User: The target is an archaeal core-binding (CB) domain-containing protein: MLDLHRYGAKYESGKRFVLNSSLSQHNKDLILKFDQHMQLIGVGKPRIMKYFDKITRLGIWLNKDFEQATKEDIEKVVISIHQRIDLAKATKIDYNIILKRFYKWLLGHEEEYPRQVKWLKTLG

The starting nanobody is: QVQLVESGGGLVQAGGSLRLSCAASGFTVSNRYVAWYRQAPGKEREWVAAIIGRIELLKYADSVKGRFTISRDNAKNTVYLQMNSLKPEDTAVYYCYVIGSEDYWGQGTQVTVSA

The two are predicted to dock like this:
């Protein structure tokens, strides 16, 4: 049974992780807008916390505005993640899932994935 | 079939204005990422302005901030670039760009700004 008070505190800590990161203010603002979107469509705070950490790391590795990232930019980051021996397979799959959901929201249309991420596999 | 058709380019003196249009067919531009790019002779294509998806966030390259305005008319399925206080450095072919399951580009429209 999850403690709602404990997840509320972890959610706020995750939000501070985004705000205190080395990301540009533009990319921080995009992550915060995605947070608002997720809340509006009923995504629970535990899942949003996971997104804060991983999207922030993805943004740092991309090192450009999220909407300016090309398919090639994302391929390079994904290859680098897959080569990490310190990451579990499930974590690598989570990065793919998060990339597809974030970019669908940012650059997609309705249920359509944009070219930048439609190629990503989300099943192990 | 998706088509993007640009218009509104031409020759204008420095300090002048032009309004570029990008009429879309085969899909709707509402809630999509739409952008303008430009390419001067011998240079790489560069990003100029964008509307970011359904959040309607407007963004501009530093070189055009305060002079250019991107907008979208969903009823006409058309994207615009209002270009004011034009400089010779703005001379380029301007391309409409829309993100979908593929990259969609218009044919380009020439803008020439004379001194």
């Amino acid at each position: 049974m999850l403690d709602l008070h404990r997840y509320g505190a972890k959610y706020e800590s995750g939000k501070r992780f985004v705000l205190n990161s080395s990301l540009s203010q533009h990319n921080k603002d995009l992550i915060l807008k995605f947070d608002q979107h997720m809340q509006l469509i009923g995504v629970g705070k535990p899942r949003i916390m996971k997104y804060f950490d991983k999207i922030t790391r993805l943004g740092i590795w991309l090192n450009k505005d999220f909407e300016q990232a090309t398919k090639e930019d994302i391929e390079k980051v994904v290859i680098s993640i897959h080569q990490r021996i310190d990451l579990a397979k499930a974590t690598k799959i989570d990065y793919n899932i998060i990339l597809k959901r974030f970019y669908k929201w940012l650059l997609g249309h309705e249920e359509e994935y944009p070219r930048q991420v439609k190629w990503l596999k989300t099943l192990g | 079939q998706v088509q993007l058709v640009e218009s509104g380019g031409g020759l204008v003196q420095a300090g002048g204005s032009l309004r570029l249009s990008c009429a879309a067919s085969g899909f709707t531009v509402s809630n999509r990422y739409v952008a303008w790019y430009r390419q001067a002779p011998g240079k790489e294509r560069e990003w100029v302005a964008a509307i970011i998806g359904r959040i309607e966030l407007l963004k501009y390259a530093d070189s055009v901030k305060g002079r250019f305005t991107i907008s979208r008319d969903n009823a006409k399925n058309t994207v615009y670039l209002q270009m004011n206080s034009l400089k010779p450095e703005d001379t380029a072919v301007y391309y409409c760009y829309v993100i979908g399951s593929e990259d969609y580009w218009g044919q380009g429209t020439q803008v020439t700004v004379s001194a």

Where do they meet?

Advisor: The nanobody sits against the target's helical Trp105, Leu106 and Leu107, the following loop through Lys118, and a polar patch around Asp65, Glu67 and Gln68. Numbering is sequential along each chain, not an antibody scheme. Every structure and outcome here comes from a prediction model, with nothing measured in a lab.

User: What does Ser101Arg do in the binder's CDR3?

Advisor: Ser101 rests against target Glu112, and its backbone hydrogen-bonds to target Lys118. The candidate scores far below the starting design, which stays the baseline. The model cannot place it reliably; arginine may be too large here, or repelled by the target's nearby positive charges.

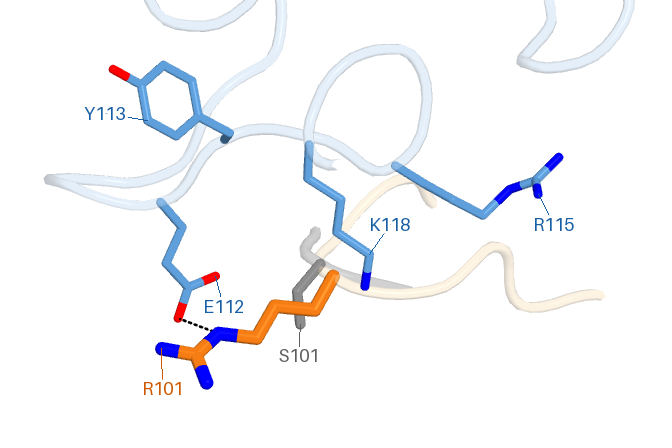
Ser101Arg near target Glu112, Arg115 and Lys118, with the old side chain gray, the new one orange and target residues blue. Here and below, any dashes link polar atoms that lie close in one sampled model; the text goes by what most predictions agree on, which may be fewer bonds.

User: And Gly100Asp with Ser101Phe?

Advisor: Gly100 bonds backbone to backbone with target Arg115, beside Ser101's contacts with target Glu112 and Lys118. Computed binding goes down sharply, so both changes are dropped. No dependable pose emerges. Either larger side chain might crowd the closely paired loops.

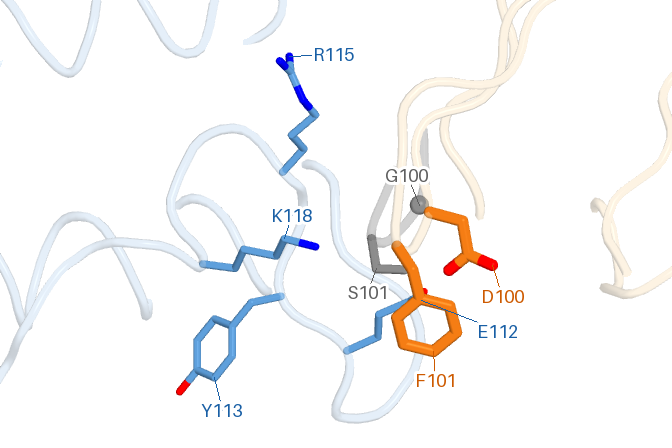
Gly100Asp and Ser101Phe, laid onto the baseline pose near target Glu112, Arg115 and Lys118.

User: What about Ile55Leu in CDR2?

Advisor: Ile55 lies against target Trp105. The candidate scores about level with the baseline, which stays. Leucine keeps that contact, suggesting that either hydrophobic shape suits the aromatic ring.

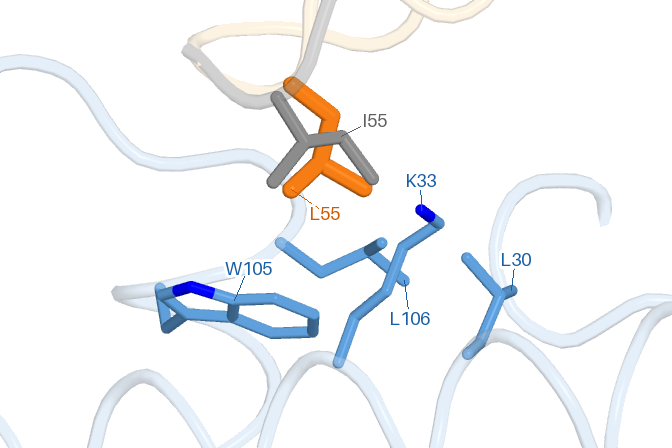
Ile55Leu beside target Leu30, Lys33, Trp105 and Leu106.

User: Tyr33Leu with Gly53Ile?

Advisor: In CDR1, Tyr33 packs against target Glu67 and Leu107 and hydrogen-bonds to Gln68; CDR2's Gly53 grazes target Leu106. The pair comes out behind in the prediction. Leu33 keeps the packing but has no hydroxyl for that bond, and Ile53 finds no lasting partner. Binder Ser30 and Arg32 also lose hydrogen bonds to target His109, and binder Ile52 leaves target Leu106.

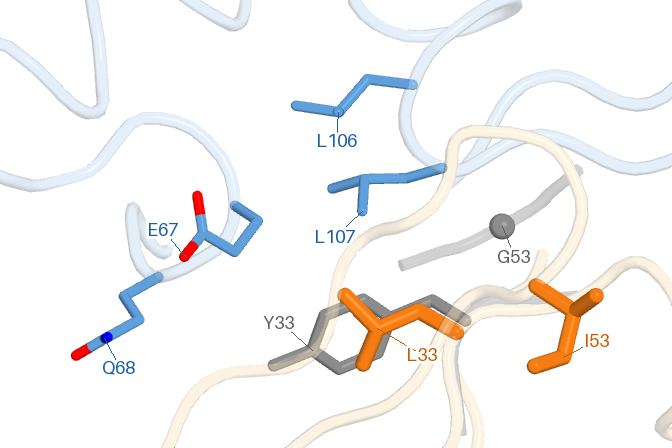
Tyr33Leu and Gly53Ile with target Glu67, Gln68, Leu106 and Leu107.

User: How does Asn31Thr fare?

Advisor: Asn31, in CDR1, only brushes target Gly108 and His109. This candidate scores above the baseline and replaces it. Thr31 hydrogen-bonds to target His109, while binder Ser30 and Arg32 give up their bonds to it and binder Ile52 loses target Leu106. A short side chain with a hydroxyl seems well suited to reaching this loop.

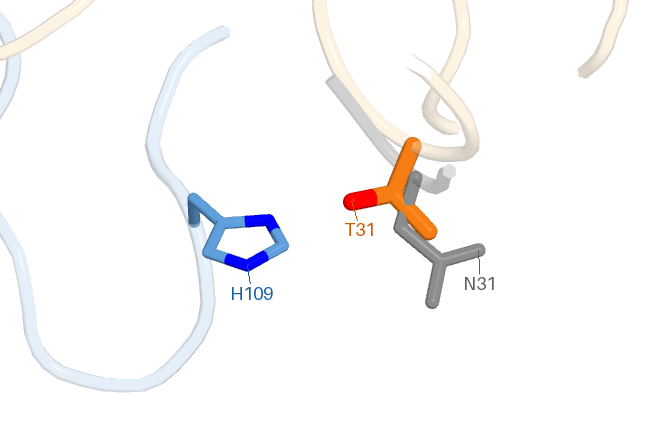
Asn31Thr beside target His109.

User: Take Thr31Leu, Ile55Gln, Tyr97His and Gly100Leu together.

Advisor: Thr31 bonds to target His109, Ile55 now meets target Lys33 and Trp105, Tyr97 skims target Gln116, and Gly100 pairs with target Arg115. By the model, the candidate is far less likely to bind. Its placement is uncertain, so blame cannot be assigned, though leucine at 100 could obstruct the backbone pairing.

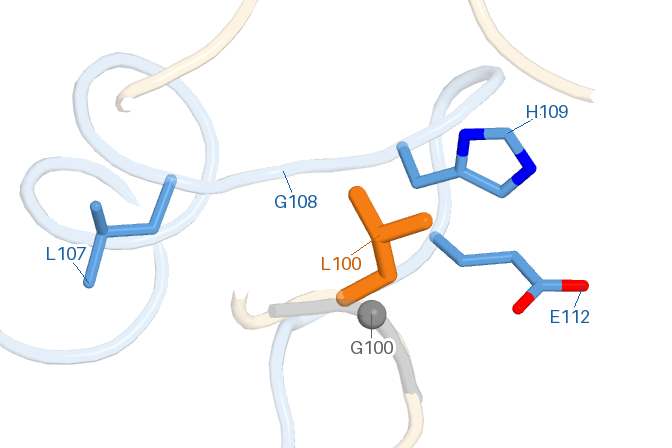
Gly100Leu near target Leu107, Gly108, His109 and Glu112.

User: What about Thr31Lys, Val34Met, Ile55Leu and Asp103Asn?

Advisor: Thr31 and Ile55 have those same partners, Val34 has no steady one, and CDR3's Asp103 forms a salt bridge with target Arg115. Computed binding goes down. Lys31 merely grazes target Gly108, and neutral Asn103 touches Arg115 without the charge pairing. Leu55 keeps its packing and Met34 stays off the target. The lost polar bonds probably outweigh binder Ser101's added contact with target Lys118.

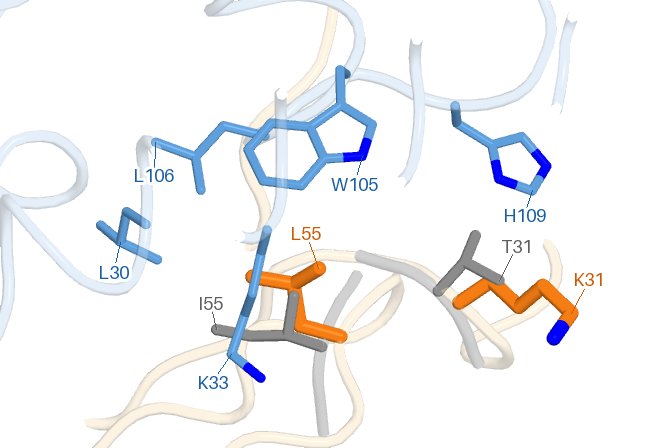
Ile55Leu and Thr31Lys with target Lys33, Trp105 and His109.

User: And Val29Ile, Thr31Gly, Ile55Leu and Asp103Asn?

Advisor: Val29 has no stable target contact; the others engage target His109, Lys33, Trp105 and Arg115 as before. The set is predicted to destabilize the complex. Ile29 remains uninvolved, and Leu55 retains only target Trp105. Again the hydrogen bond from 31 and the salt bridge from 103 disappear, a plausible cause, although binder Ser30 regains its backbone bond to target His109.

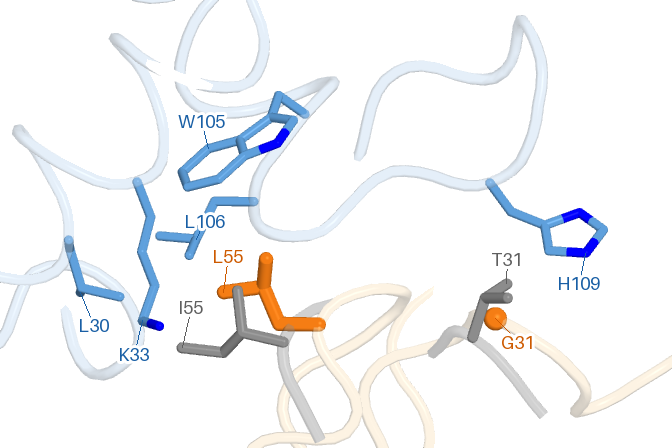
Ile55Leu and Thr31Gly with target Lys33, Trp105 and His109.

User: What happens with Arg32Gln and Gly100Glu?

Advisor: Arg32 leans on target His109 and forms a salt bridge with Glu112, while Gly100 holds the backbone of target Arg115. The candidate comes out far behind in the prediction, with no trustworthy pose. Removing a positive charge and adding a negative one near target Glu112 may compound crowding at 100.

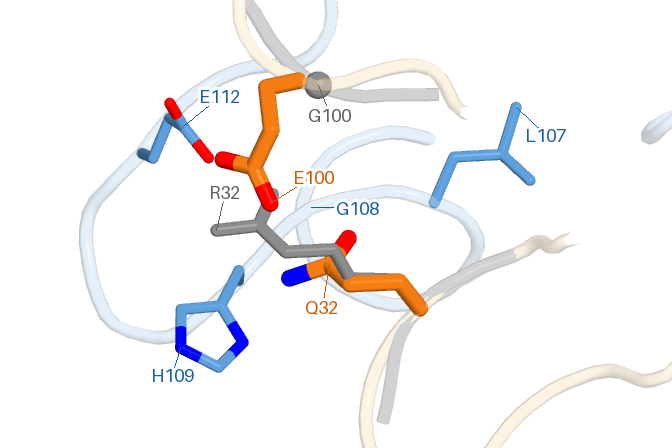
Arg32Gln and Gly100Glu, laid onto the baseline pose near target His109 and Glu112.

User: Thr28Ile, Arg32Asp, Arg54Tyr and Ile55Val?

Advisor: Thr28 brushes target His109, and Arg32 engages target His109 and Glu112. Arg54 rests on target Trp105 and bonds to its backbone and that of Gly108; Ile55 meets target Lys33 and Trp105. This scores far below the baseline. The model settles on no clear arrangement, but aspartate could repel target Glu112, and tyrosine is unlikely to reproduce arginine's hydrogen bonds.

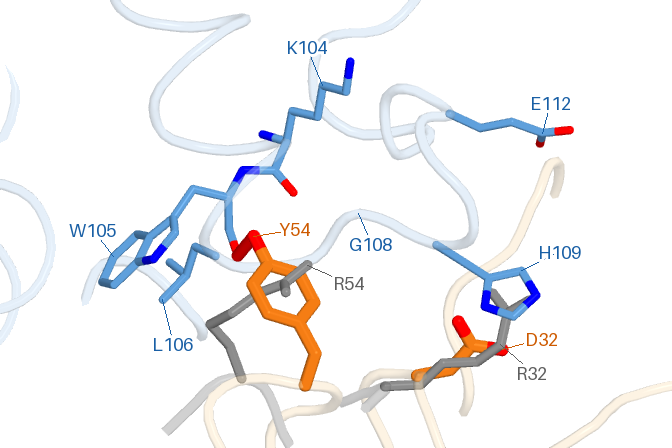
Arg54Tyr and Arg32Asp near target Trp105, Gly108, His109 and Glu112.

User: How about Val29Ile, Thr31Ser, Arg54Lys and Ile99Ser?

Advisor: Val29 is off the interface, Thr31 bonds to target His109, Arg54 bonds to the target backbone at Trp105 and Gly108, and CDR3's Ile99 touches target Leu107 and Gln116. Computed binding goes up, making this the baseline.

Ser99 still touches target Leu107 and now hydrogen-bonds to its backbone and to His109. Ser31 bonds to the backbone of target Gly108, Lys54 forms a salt bridge with target Glu110, and Ile29 stays clear. Binder Tyr97 gains a bond to target Gln116, while binder Tyr33 loses its bond to target Gln68. Small hydroxyl side chains may suit the exposed backbone here, but no single change can take the credit.

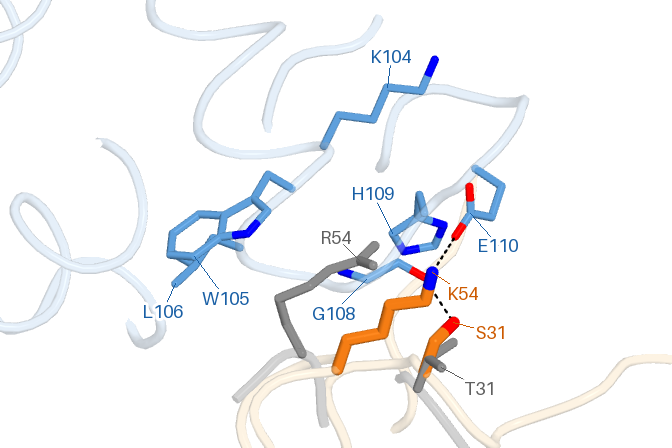
Arg54Lys and Thr31Ser with target Trp105, Gly108, His109 and Glu110.

User: What does Ile55Leu do on this baseline?

Advisor: Ile55 sits against target Lys33 and Trp105. Computed binding is essentially unchanged, and isoleucine stays. Leucine reaches the same residues, consistent with its similar size and chemistry.

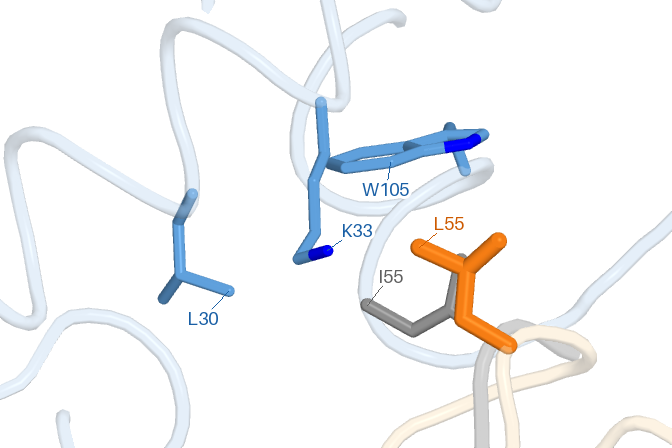
Ile55Leu beside target Leu30, Lys33 and Trp105.

User: And Gly100Asn alone?

Advisor: Gly100 has its backbone bond to target Arg115. The change is predicted to destabilize the complex greatly. Asn100 keeps that bond, so the contacts do not explain the drop. The loop may need glycine's small size or its unusual freedom of backbone angles.

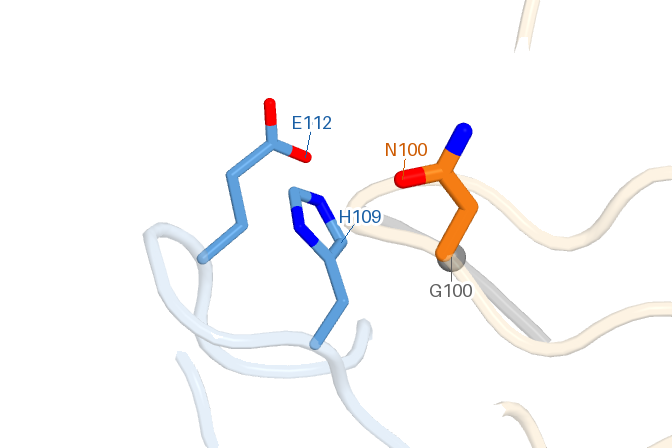
Gly100Asn near target His109 and Glu112.

User: Tyr97Ser with Ser101Ala?

Advisor: Tyr97 hydrogen-bonds to target Gln116, and Ser101's backbone to target Lys118. The candidate is less likely to bind, by the model. Ala101 preserves its bond, but Ser97 appears too short to reach the target. Binder Ser99 loses its bond to target Leu107, and binder Asp103 its salt bridge. Restored bonds from binder Arg32 and Tyr33 to target His109 and Gln68 apparently do not compensate.

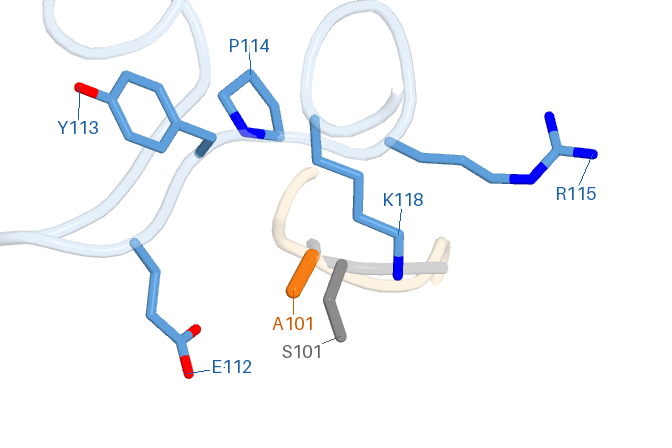
Ser101Ala near target Glu112, Pro114, Arg115 and Lys118.

User: What about Ile52Leu with Ile55Leu?

Advisor: In CDR2, Ile52 touches target Glu67, and Ile55 target Lys33 and Trp105. The pair comes out ahead in the prediction and becomes the baseline. Leu52 adds hydrophobic contact with target Leu106, while Leu55 keeps only Trp105. Since Ile55Leu alone makes little difference, leucine's different branching at 52 probably helps, at least in this pairing.

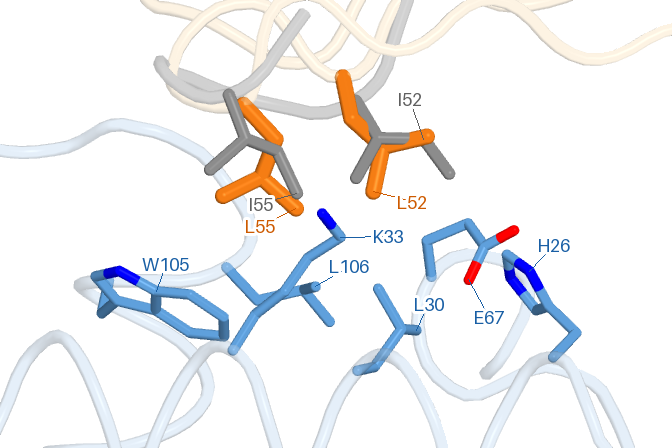
Ile52Leu and Ile55Leu with target Lys33, Glu67, Trp105 and Leu106.

User: How does Arg32Leu fare?

Advisor: Arg32 now simply rests on target His109. The candidate scores below the baseline. Leu32 touches target Gly108 and His109, but binder Ser99 trades its hold on target Leu107 and its side-chain bond to His109 for a backbone bond to His109 and a bond to target Gln116. Arginine may help keep this neighborhood aligned.

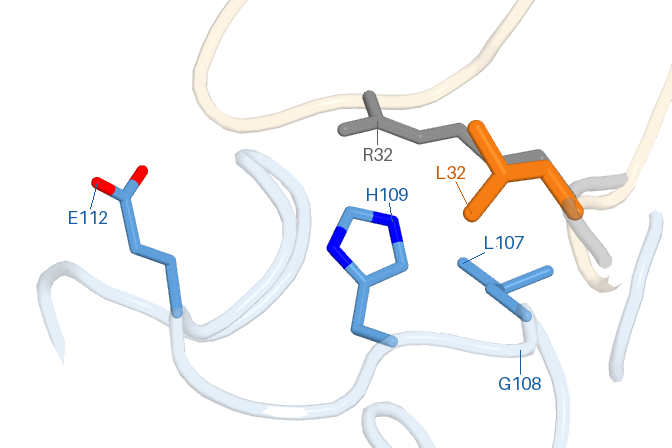
Arg32Leu near target Leu107, Gly108, His109 and Glu112.

User: And Tyr33Leu by itself?

Advisor: Tyr33 lies against target Glu67 and Leu107, pairing backbones with the latter. Computed binding goes down. Leu33 keeps the packing but not the backbone bond. Binder Leu52 loses target Leu106, and binder Ser99 its bond to target His109, while other hydrogen bonds form or shift. The aromatic ring may seat the surrounding loops better than leucine does.

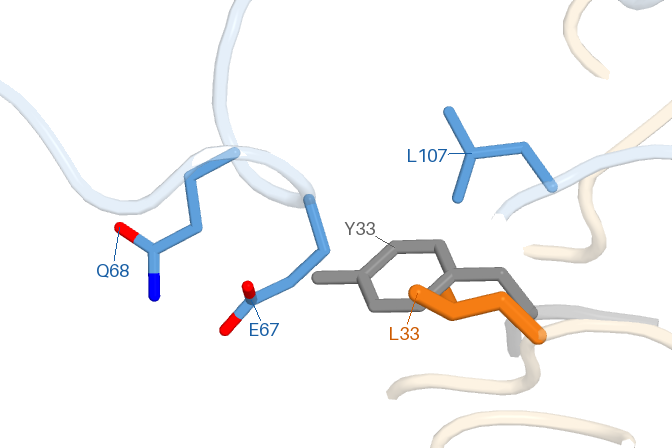
Tyr33Leu beside target Glu67, Gln68 and Leu107.

User: Tyr33Phe with Gly100Val?

Advisor: Tyr33 has those same contacts, and Gly100 pairs with target Arg115. The candidate falls far behind in the prediction. Phe33 preserves tyrosine's contacts, whereas Val100 loses its backbone bond and only skims the target loop. Binder Ser31, Arg32 and Leu52 also lose contacts. Valine is the likelier cause, though the changes are not separated.

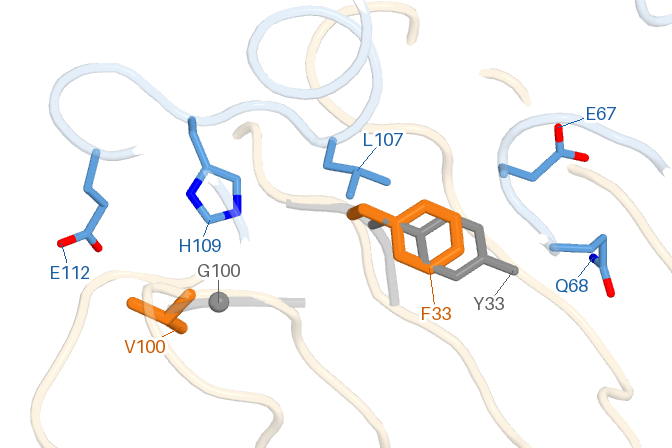
Tyr33Phe and Gly100Val with target Glu67, Leu107, His109 and Glu112.

User: Which design is best overall?

Advisor: The one carrying Val29Ile, Asn31Ser, Ile52Leu, Arg54Lys, Ile55Leu and Ile99Ser, which scores far above the start with a confidently predicted interface. Its sequence is: QVQLVESGGGLVQAGGSLRLSCAASGFTISSRYVAWYRQAPGKEREWVAAILGKLELLKYADSVKGRFTISRDNAKNTVYLQMNSLKPEDTAVYYCYVSGSEDYWGQGTQVTVSA

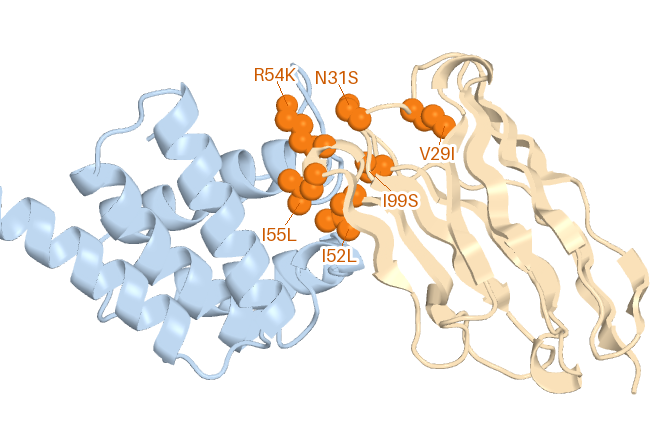
The final complex, with the target pale blue, the binder pale orange and side chains that differ from the start as orange spheres.

User: What does this target want from a binder?

Advisor: The predictions favor a CDR3 that lies close along the target loop: Ser99 bonding to target Leu107 and His109, Gly100 pairing with the backbone of target Arg115, and a small residue at 101. Around these, they favor Tyr97 reaching target Gln116, and acidic Glu102 and Asp103 facing the target's basic Arg115 and Lys118 patch.

In CDR1, they favor a small hydroxyl side chain at 31, arginine at 32 against target His109, and an aromatic ring at 33 over target Glu67 and Leu107. In CDR2, they favor leucine at 52 against target Leu106, with Lys54 and either leucine or isoleucine at 55 against target Trp105. Binder Lys59 forms salt bridges with target Asp65 and Glu67, and binder Trp47 rests on target Gln68, though no candidate tests either.

Above all, the predictions argue against replacing Gly100 or putting arginine at 101. They also disfavor leucine at 32 or 33 and, from combined changes only, losing the hydroxyl at 31 or the negative charge at 103.